# A minibinder against an IS200-like transposase domain

Our starting design was a 63-residue minibinder that laid its first strand along the edge of a sheet in its target, a transposase IS200-like domain-containing protein from Desulfobacterales.

The target: MKYERALALQKLGRDPEGIHVQLKYHLAWNVRHRMSVFNPINDFISFAHDAFLLCSEKVNGFVELLYLAPDHVHLYIESDGELSVEEIIRRVKRFSNNAILEKYSFLREKLVKDTEIWDEAYFVETVG

The starting binder: MTLEELVARLLSESGPGDLFIFRYRDEDGEVVEIQISASPDDPEDYALFIELIRASYAPLRRR

Predicted structure:
Amino acid sequence: MKYERALALQKLGRDPEGIHVQLKYHLAWNVRHRMSVFNPINDFISFAHDAFLLCSEKVNGFVELLYLAPDHVHLYIESDGELSVEEIIRRVKRFSNNAILEKYSFLREKLVKDTEIWDEAYFVETVG
Amino acid sequence: MTLEELVARLLSESGPGDLFIFRYRDEDGEVVEIQISASPDDPEDYALFIELIRASYAPLRRR
């Protein structure tokens, strides 16, 4: 979690010797065709949550908020600025897609000719 | 927009039983993870969630 005031800065060691870049993004995107795949009625949603939280490691970021709606996702993620937001999204989509489809391969039938869970579009806004 | 403002917006758009995962690092650097169900019938959970967010943004000097 990013504190802009005293406690977070003390713990994170605000370092005047280096560039200290902390960017925060609200990211969101849909499941293709607005399919409702994240229902809370089974262990599927718990696995999907874990996949998204592990994605932060693939982008060297920190997820502060994850909300999986039935047909879309919201992610509030802290970044050190080394990756563009487009690359962050590409990696998170790729990892989560592969993890979910590997375990729940039946979703491939619902995707018809598509090979991915996620729609190509995304929403980004900076936050702070 | 702050994280608190984002959470308030998303809670207003969420359905019953939707889950939110909030994560922060404590004073020792350990990740604390809180899972909160979006429930219009439990305003105490919402108030607690907001208080946790505010505490995360508070200045070091607290009393």

Every structure here was modelled, and every binding outcome is a prediction from those models, not a measurement.

Binder I21 and R23 paired backbone to backbone with target L66 and E64. On one side, binder L3, L6, L10 and F20 covered the target's sheet at H26, L65, Y67, H74 and Y76. On the other, binder L19, I21 and R23 reached target helix residues H49 and L53, while R23, R25 and V31 gathered around target F62.

Each variant was made from the best design so far, the incumbent, and compared with it. All edits were to the binder.

## The first strand and its surroundings

We begin with R23→H and D26→R, both in the first strand: probably a worse binder. Histidine kept arginine's packing on target L53 and F62 and its hydrogen bonds to the backbone of V63 and E64. Binder position 26, previously without a steady contact, gained a backbone hydrogen bond to target K11, and the pose shifted. These contacts don't explain the decline.

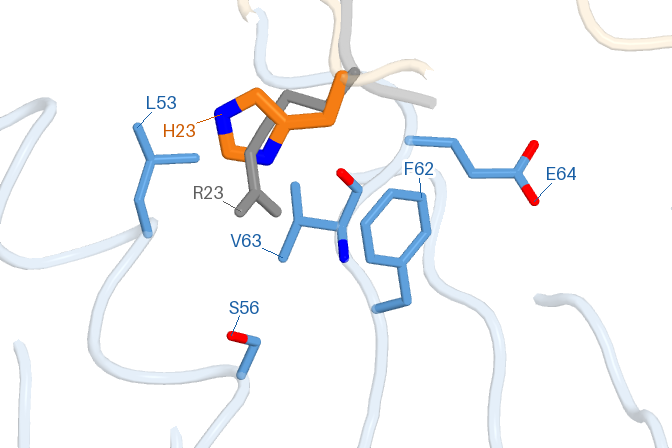
R23→H beside target L53, F62, V63 and E64, with the old side chain gray, the new one orange and target residues blue. These views use one predicted model apiece and draw its polar contacts as dashes; a bond that most other predictions lack is treated as absent in the text.

With R23→D alone, recognition of the target was predicted to deteriorate. The model could no longer place the binder reliably. Arginine offers a long, partly greasy stem and a hydrogen-bond donor at its tip; aspartate offers neither, and might also have been repelled by target E64.

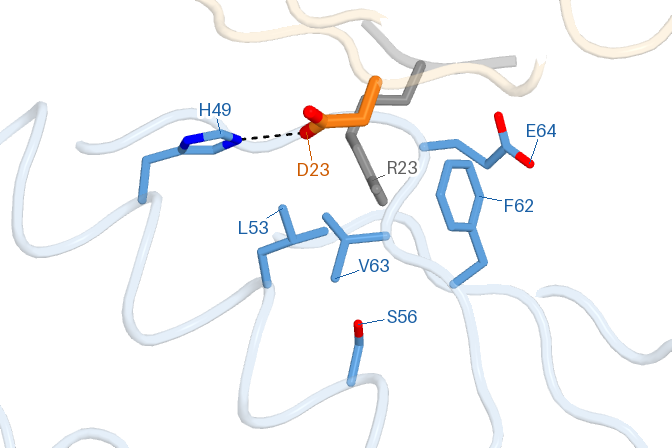
R23→D among target H49, L53, F62, V63 and E64.

In silico, the affinity of the variant with I21→A and the loop edit A58→P was on par with the incumbent's. Alanine gave up packing on target H49, L53 and L66 but kept the backbone bond to L66; position 58 had no steady contact either way. As the pose shifted, binder V7, D18 and L19 picked up target L65, A69 and I45, respectively, perhaps compensating.

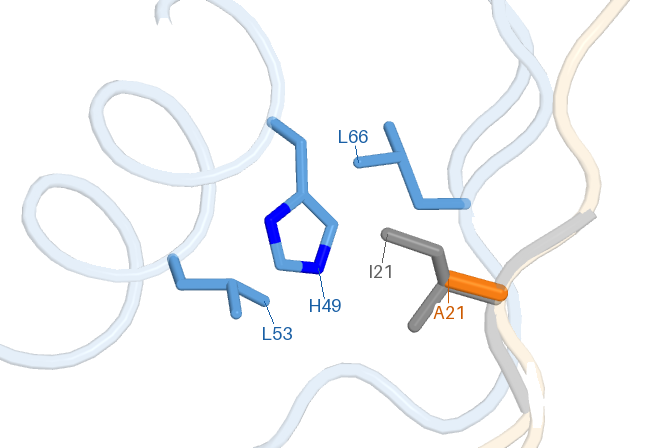
I21→A with target H49, L53 and L66.

For F49→W, in the second helix, the prediction was essentially no change in affinity. Neither ring made a steady contact with the target, which may be why the larger one was tolerated, although the pose moved and binder I21 left target L53.

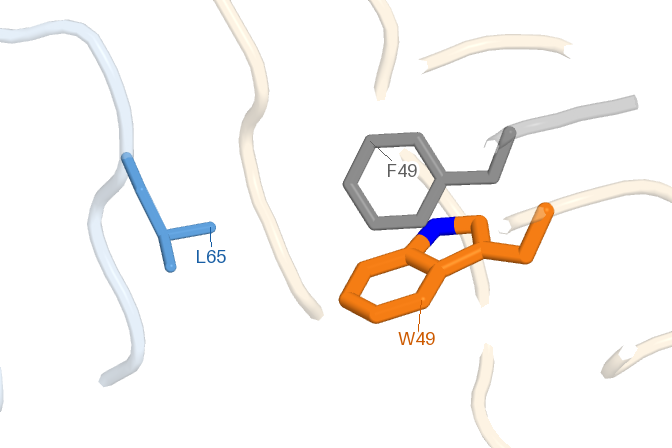
F49→W, with target L65 drawn.

Next came R9→L and F20→D: probably a much worse binder. No dependable pose emerged. In the first helix, R9 had hydrogen-bonded to target H26 and formed a salt bridge with E125, which a leucine side chain cannot do. F20 had covered target L65 and Y67, where a charge would be costly to bury. Either edit could have been responsible.

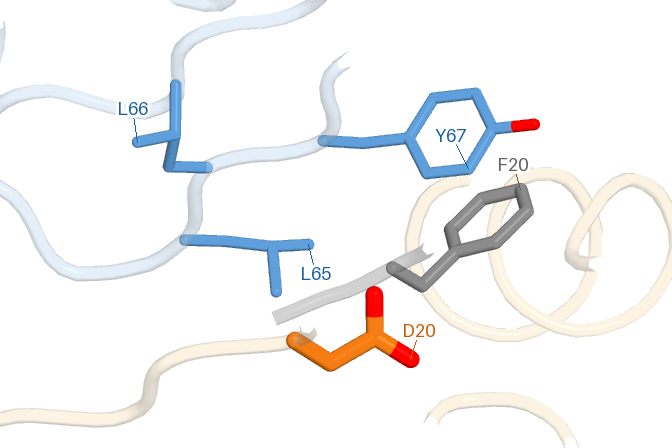
F20→D facing target L65, L66 and Y67.

## Along the sheet edge, from target E64 to F44

With T2→S near the amino terminus and F22→H in the first strand, recognition was predicted to improve. Serine brushed target Y76, where threonine had made no steady contact. Phenylalanine had only grazed target E64, whereas histidine hydrogen-bonded to its backbone. A polar ring plausibly suited that sheet edge, though the two edits were never separated.

The pose shifted too. Binder V7 gained target L65, D18 gained A69, and L19 moved from H49 to I45, while binder M1 and I21 lost their packing on target E125 and L53. This variant became the incumbent.

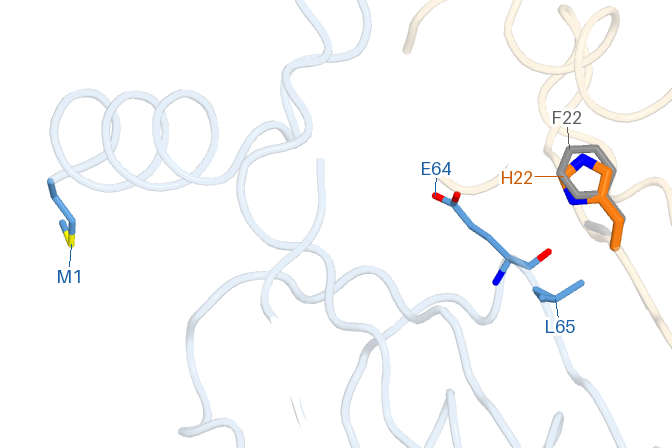
F22→H near target M1, E64 and L65.

In silico, S37→L in the second strand raised affinity greatly, and it was carried forward. Serine had made no steady contact, and leucine itself only skimmed target F44. But binder L19 now packed on F44, Q35 reached target I45, and I21 returned to L53. Binder L6, L19 and I21 gave up packing on target L65, L68 and H49, respectively. The likely lesson is that leucine helped its neighbours settle against a hydrophobic patch.

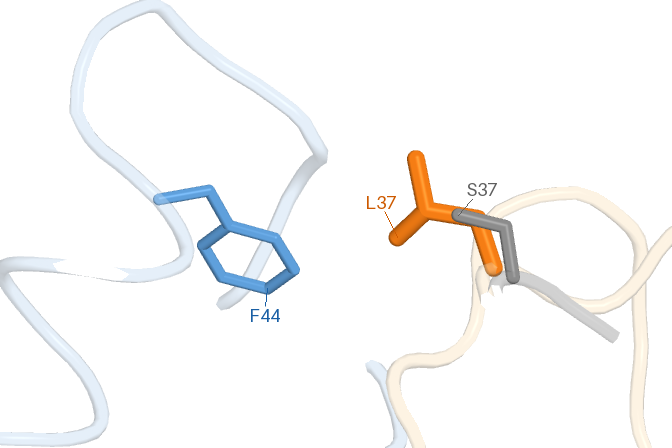
S37→L beside target F44.

For M1→N with R25→Y, the predicted outcome was a large loss of affinity. The variant had no convincing pose. The terminal methionine had only brushed target Y76, E125, V127 and G128, while R25 had packed on F62. A rigid ring may have fitted there less well than flexible arginine, but the blame cannot be divided.

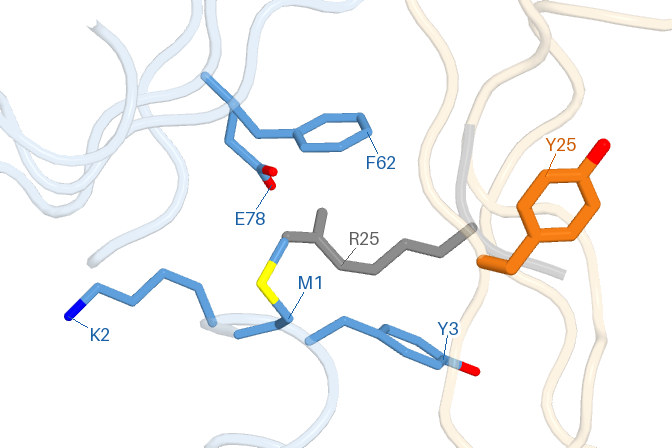
R25→Y, laid onto the earlier design's pose, near target Y3, F62 and E78.

Then we had V7→I and L37→D: probably a far weaker binder. In the first helix, isoleucine packed on target L65 just as valine had, and binder L6 joined it. Aspartate lost leucine's light touch on target F44, and binder Y57 lost its hydrogen bond to target E64. Given the earlier result at position 37, a charge beside the hydrophobic patch was the stronger suspect.

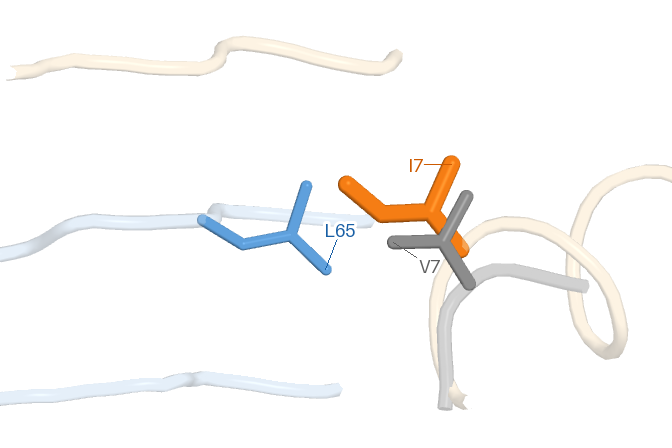
V7→I against target L65.

With L19→Q and D28→N, recognition was expected to deteriorate sharply. L19 had packed on target F44 and I45 and paired with the backbone of L68; glutamine kept only glancing contacts. Binder D18 and Q35 also lost target A69 and I45, although I21 regained H49. Loop position 28 had no steady contact before or after, so suspicion fell on the polar amide at 19.

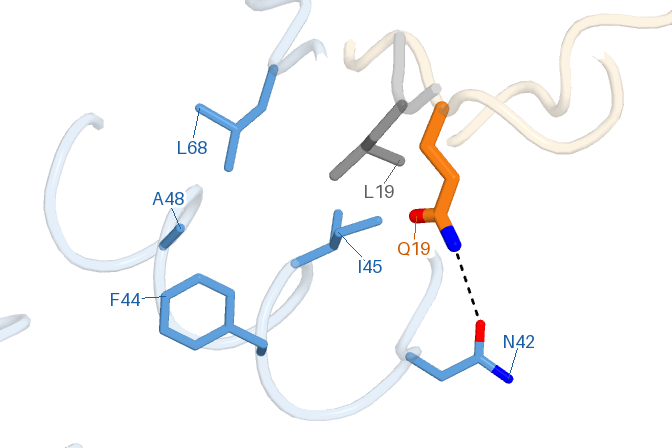
L19→Q among target N42, F44, I45, A48 and L68.

In silico, D18→S with R23→M left affinity far below the incumbent's. Serine kept the hydrogen bond and packing with target Y67 but lost A69. Methionine packed on target L53, V63 and E64 and retained the backbone pairing, yet lost F62 and the hydrogen bond to V63. The pose shifted, bringing binder L6 onto target L65. Greasy length alone may not have been enough at 23, though both edits shed contacts.

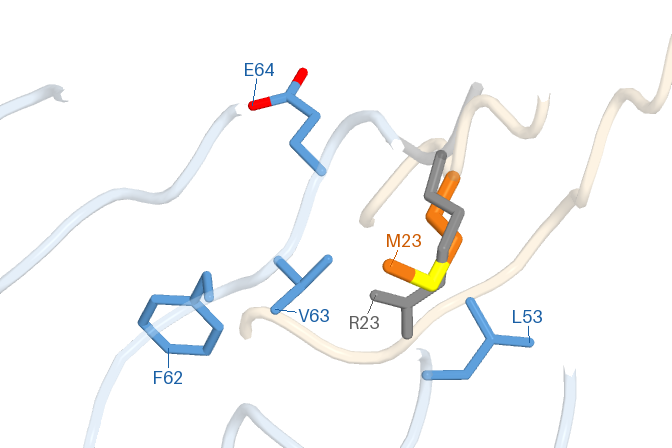
R23→M with target L53, F62, V63 and E64.

For L19→N with R25→F, the prediction was a steep fall in affinity. No trustworthy pose remained. The leucine on target F44 and I45 had again become an amide, and the arginine on target F62 had again become a ring. Both echoed earlier losses, but neither was isolated.

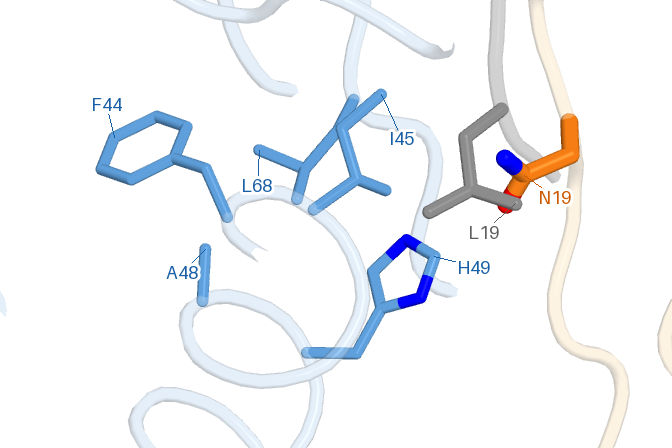
L19→N near target F44, I45, A48 and L68.

## Target Y67, the sheet face and the binder's supporting structure

Now take S14→A, in the loop before the first strand, and Q35→E, in the second strand: probably a better binder. Position 14 still packed on target Y67 and position 35 on target I45, so the contacts don't account for the gain. Alanine may have sat more comfortably on the ring than a hydroxyl did, but that is conjecture. Both edits entered the incumbent.

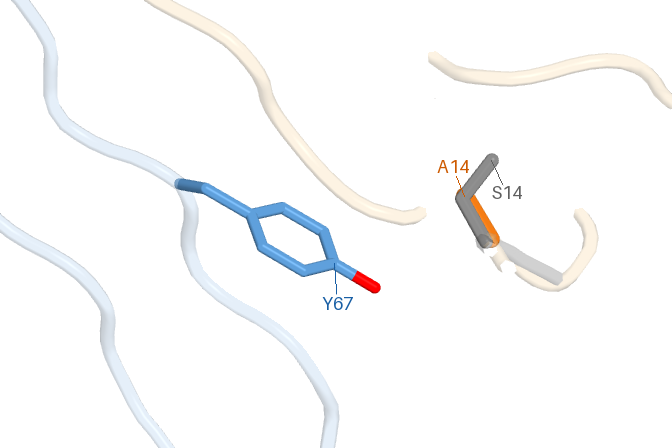
S14→A beside target Y67.

With E4→A and D45→E, one in each helix, recognition was predicted to continue about as before. Neither position held a steady target contact in either form, which fits their apparent tolerance. The incumbent stayed.

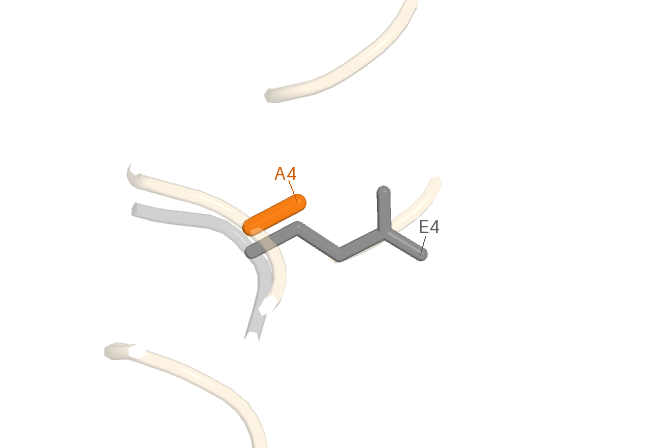
E4→A, with no target residue close enough to be drawn.

In silico, the variant with L6→M and Y57→F fell far short of the incumbent in affinity. Its placement became uncertain. L6 had packed on target H26 and Y76, and Y57, in the second helix, had both packed on and hydrogen-bonded to target E64. Phenylalanine lacks the hydroxyl for such a bond, and methionine is floppier than leucine; either could have mattered.

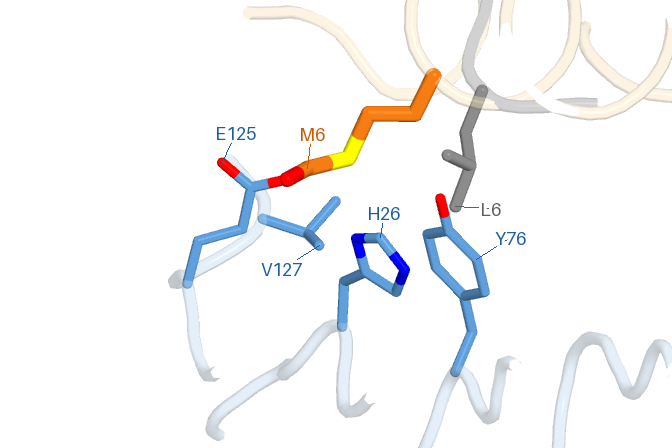
L6→M among target H26, Y76, E125 and V127.

For V32→Q alone, the predicted outcome was a major loss of affinity. Neither residue contacted the target steadily. Yet binder A14 left target Y67, L19 left F44, and E33 lost its hydrogen bond to H49, though I21 gained packing there. Valine favors strands, so it may have held the second strand in a shape that supported the interface.

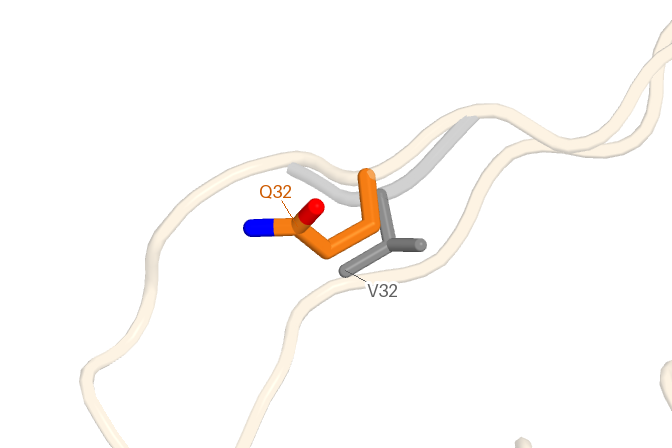
V32→Q, with no target residue near enough to show.

Consider L19→E with R23→I: probably a much poorer binder. The model found no reliable arrangement. Glutamate brought a charge to the position that had covered target F44 and I45, and isoleucine's side chain could donate no hydrogen bond to the backbone of target V63. Both fitted the earlier patterns, without telling us which mattered more.

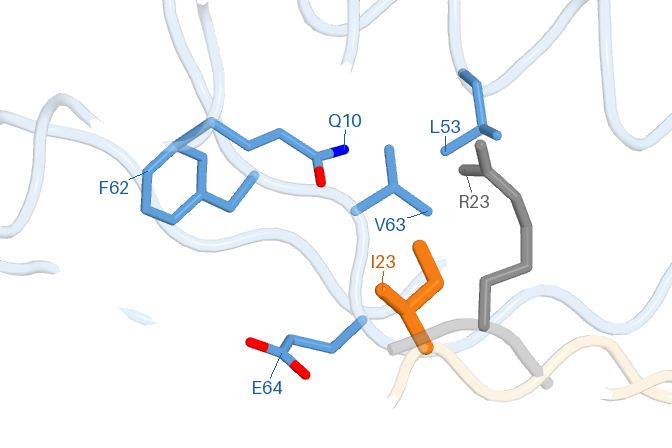
R23→I near target L53, F62, V63 and E64.

With A14→I and F20→L, recognition was predicted to deteriorate greatly. Here too the pose was unresolved. Both original residues had packed on target Y67. Isoleucine may have crowded that ring, or leucine may have covered it less well than flat phenylalanine.

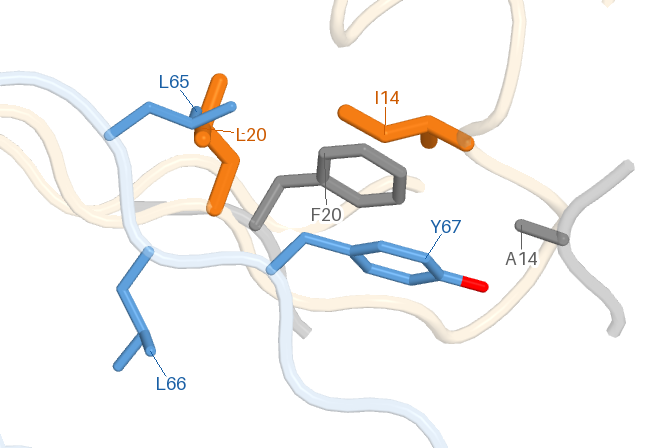
F20→L and A14→I, laid onto the earlier design's pose, with target L65, L66 and Y67.

## The whole interface

The best design overall carried T2→S, S14→A, F22→H, Q35→E and S37→L. It was predicted to bind far better than the start, with a confidently modelled interface.

Its sequence: MSLEELVARLLSEAGPGDLFIHRYRDEDGEVVEIEILASPDDPEDYALFIELIRASYAPLRRR

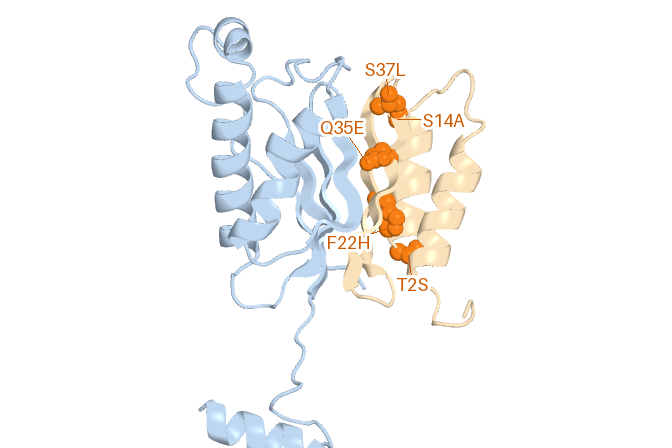
The final complex, target pale blue and binder pale orange, with side chains that differ from the start as orange spheres.

So what did this target want? The predictions favored a binder strand whose positions 19, 21 and 23 paired with the backbone of target L68, L66 and E64. Arginine suited 23, packing on target L53 and F62 while bonding to V63; every variant replacing it fared worse. Around target E64, the favored design offered H22 and Y57 as hydrogen-bond partners.

At target F44 and I45, the predictions favored leucine at binder 19 and 37, with 37 supported by an edit made alone. On the sheet face, the best design kept hydrophobic L3, L6, V7 and L10, and surrounded target Y67 with small A14, hydrogen-bonding D18 and aromatic F20. Binder 21 appeared more forgiving of a small side chain.

The predictions argued against polar or charged residues at binder 19, aspartate at 20, 23 or 37, and aromatic rings at 25, though most of that evidence came from paired edits. They also favored keeping valine at 32, a reminder that a residue with no steady target contact can still matter to the interface.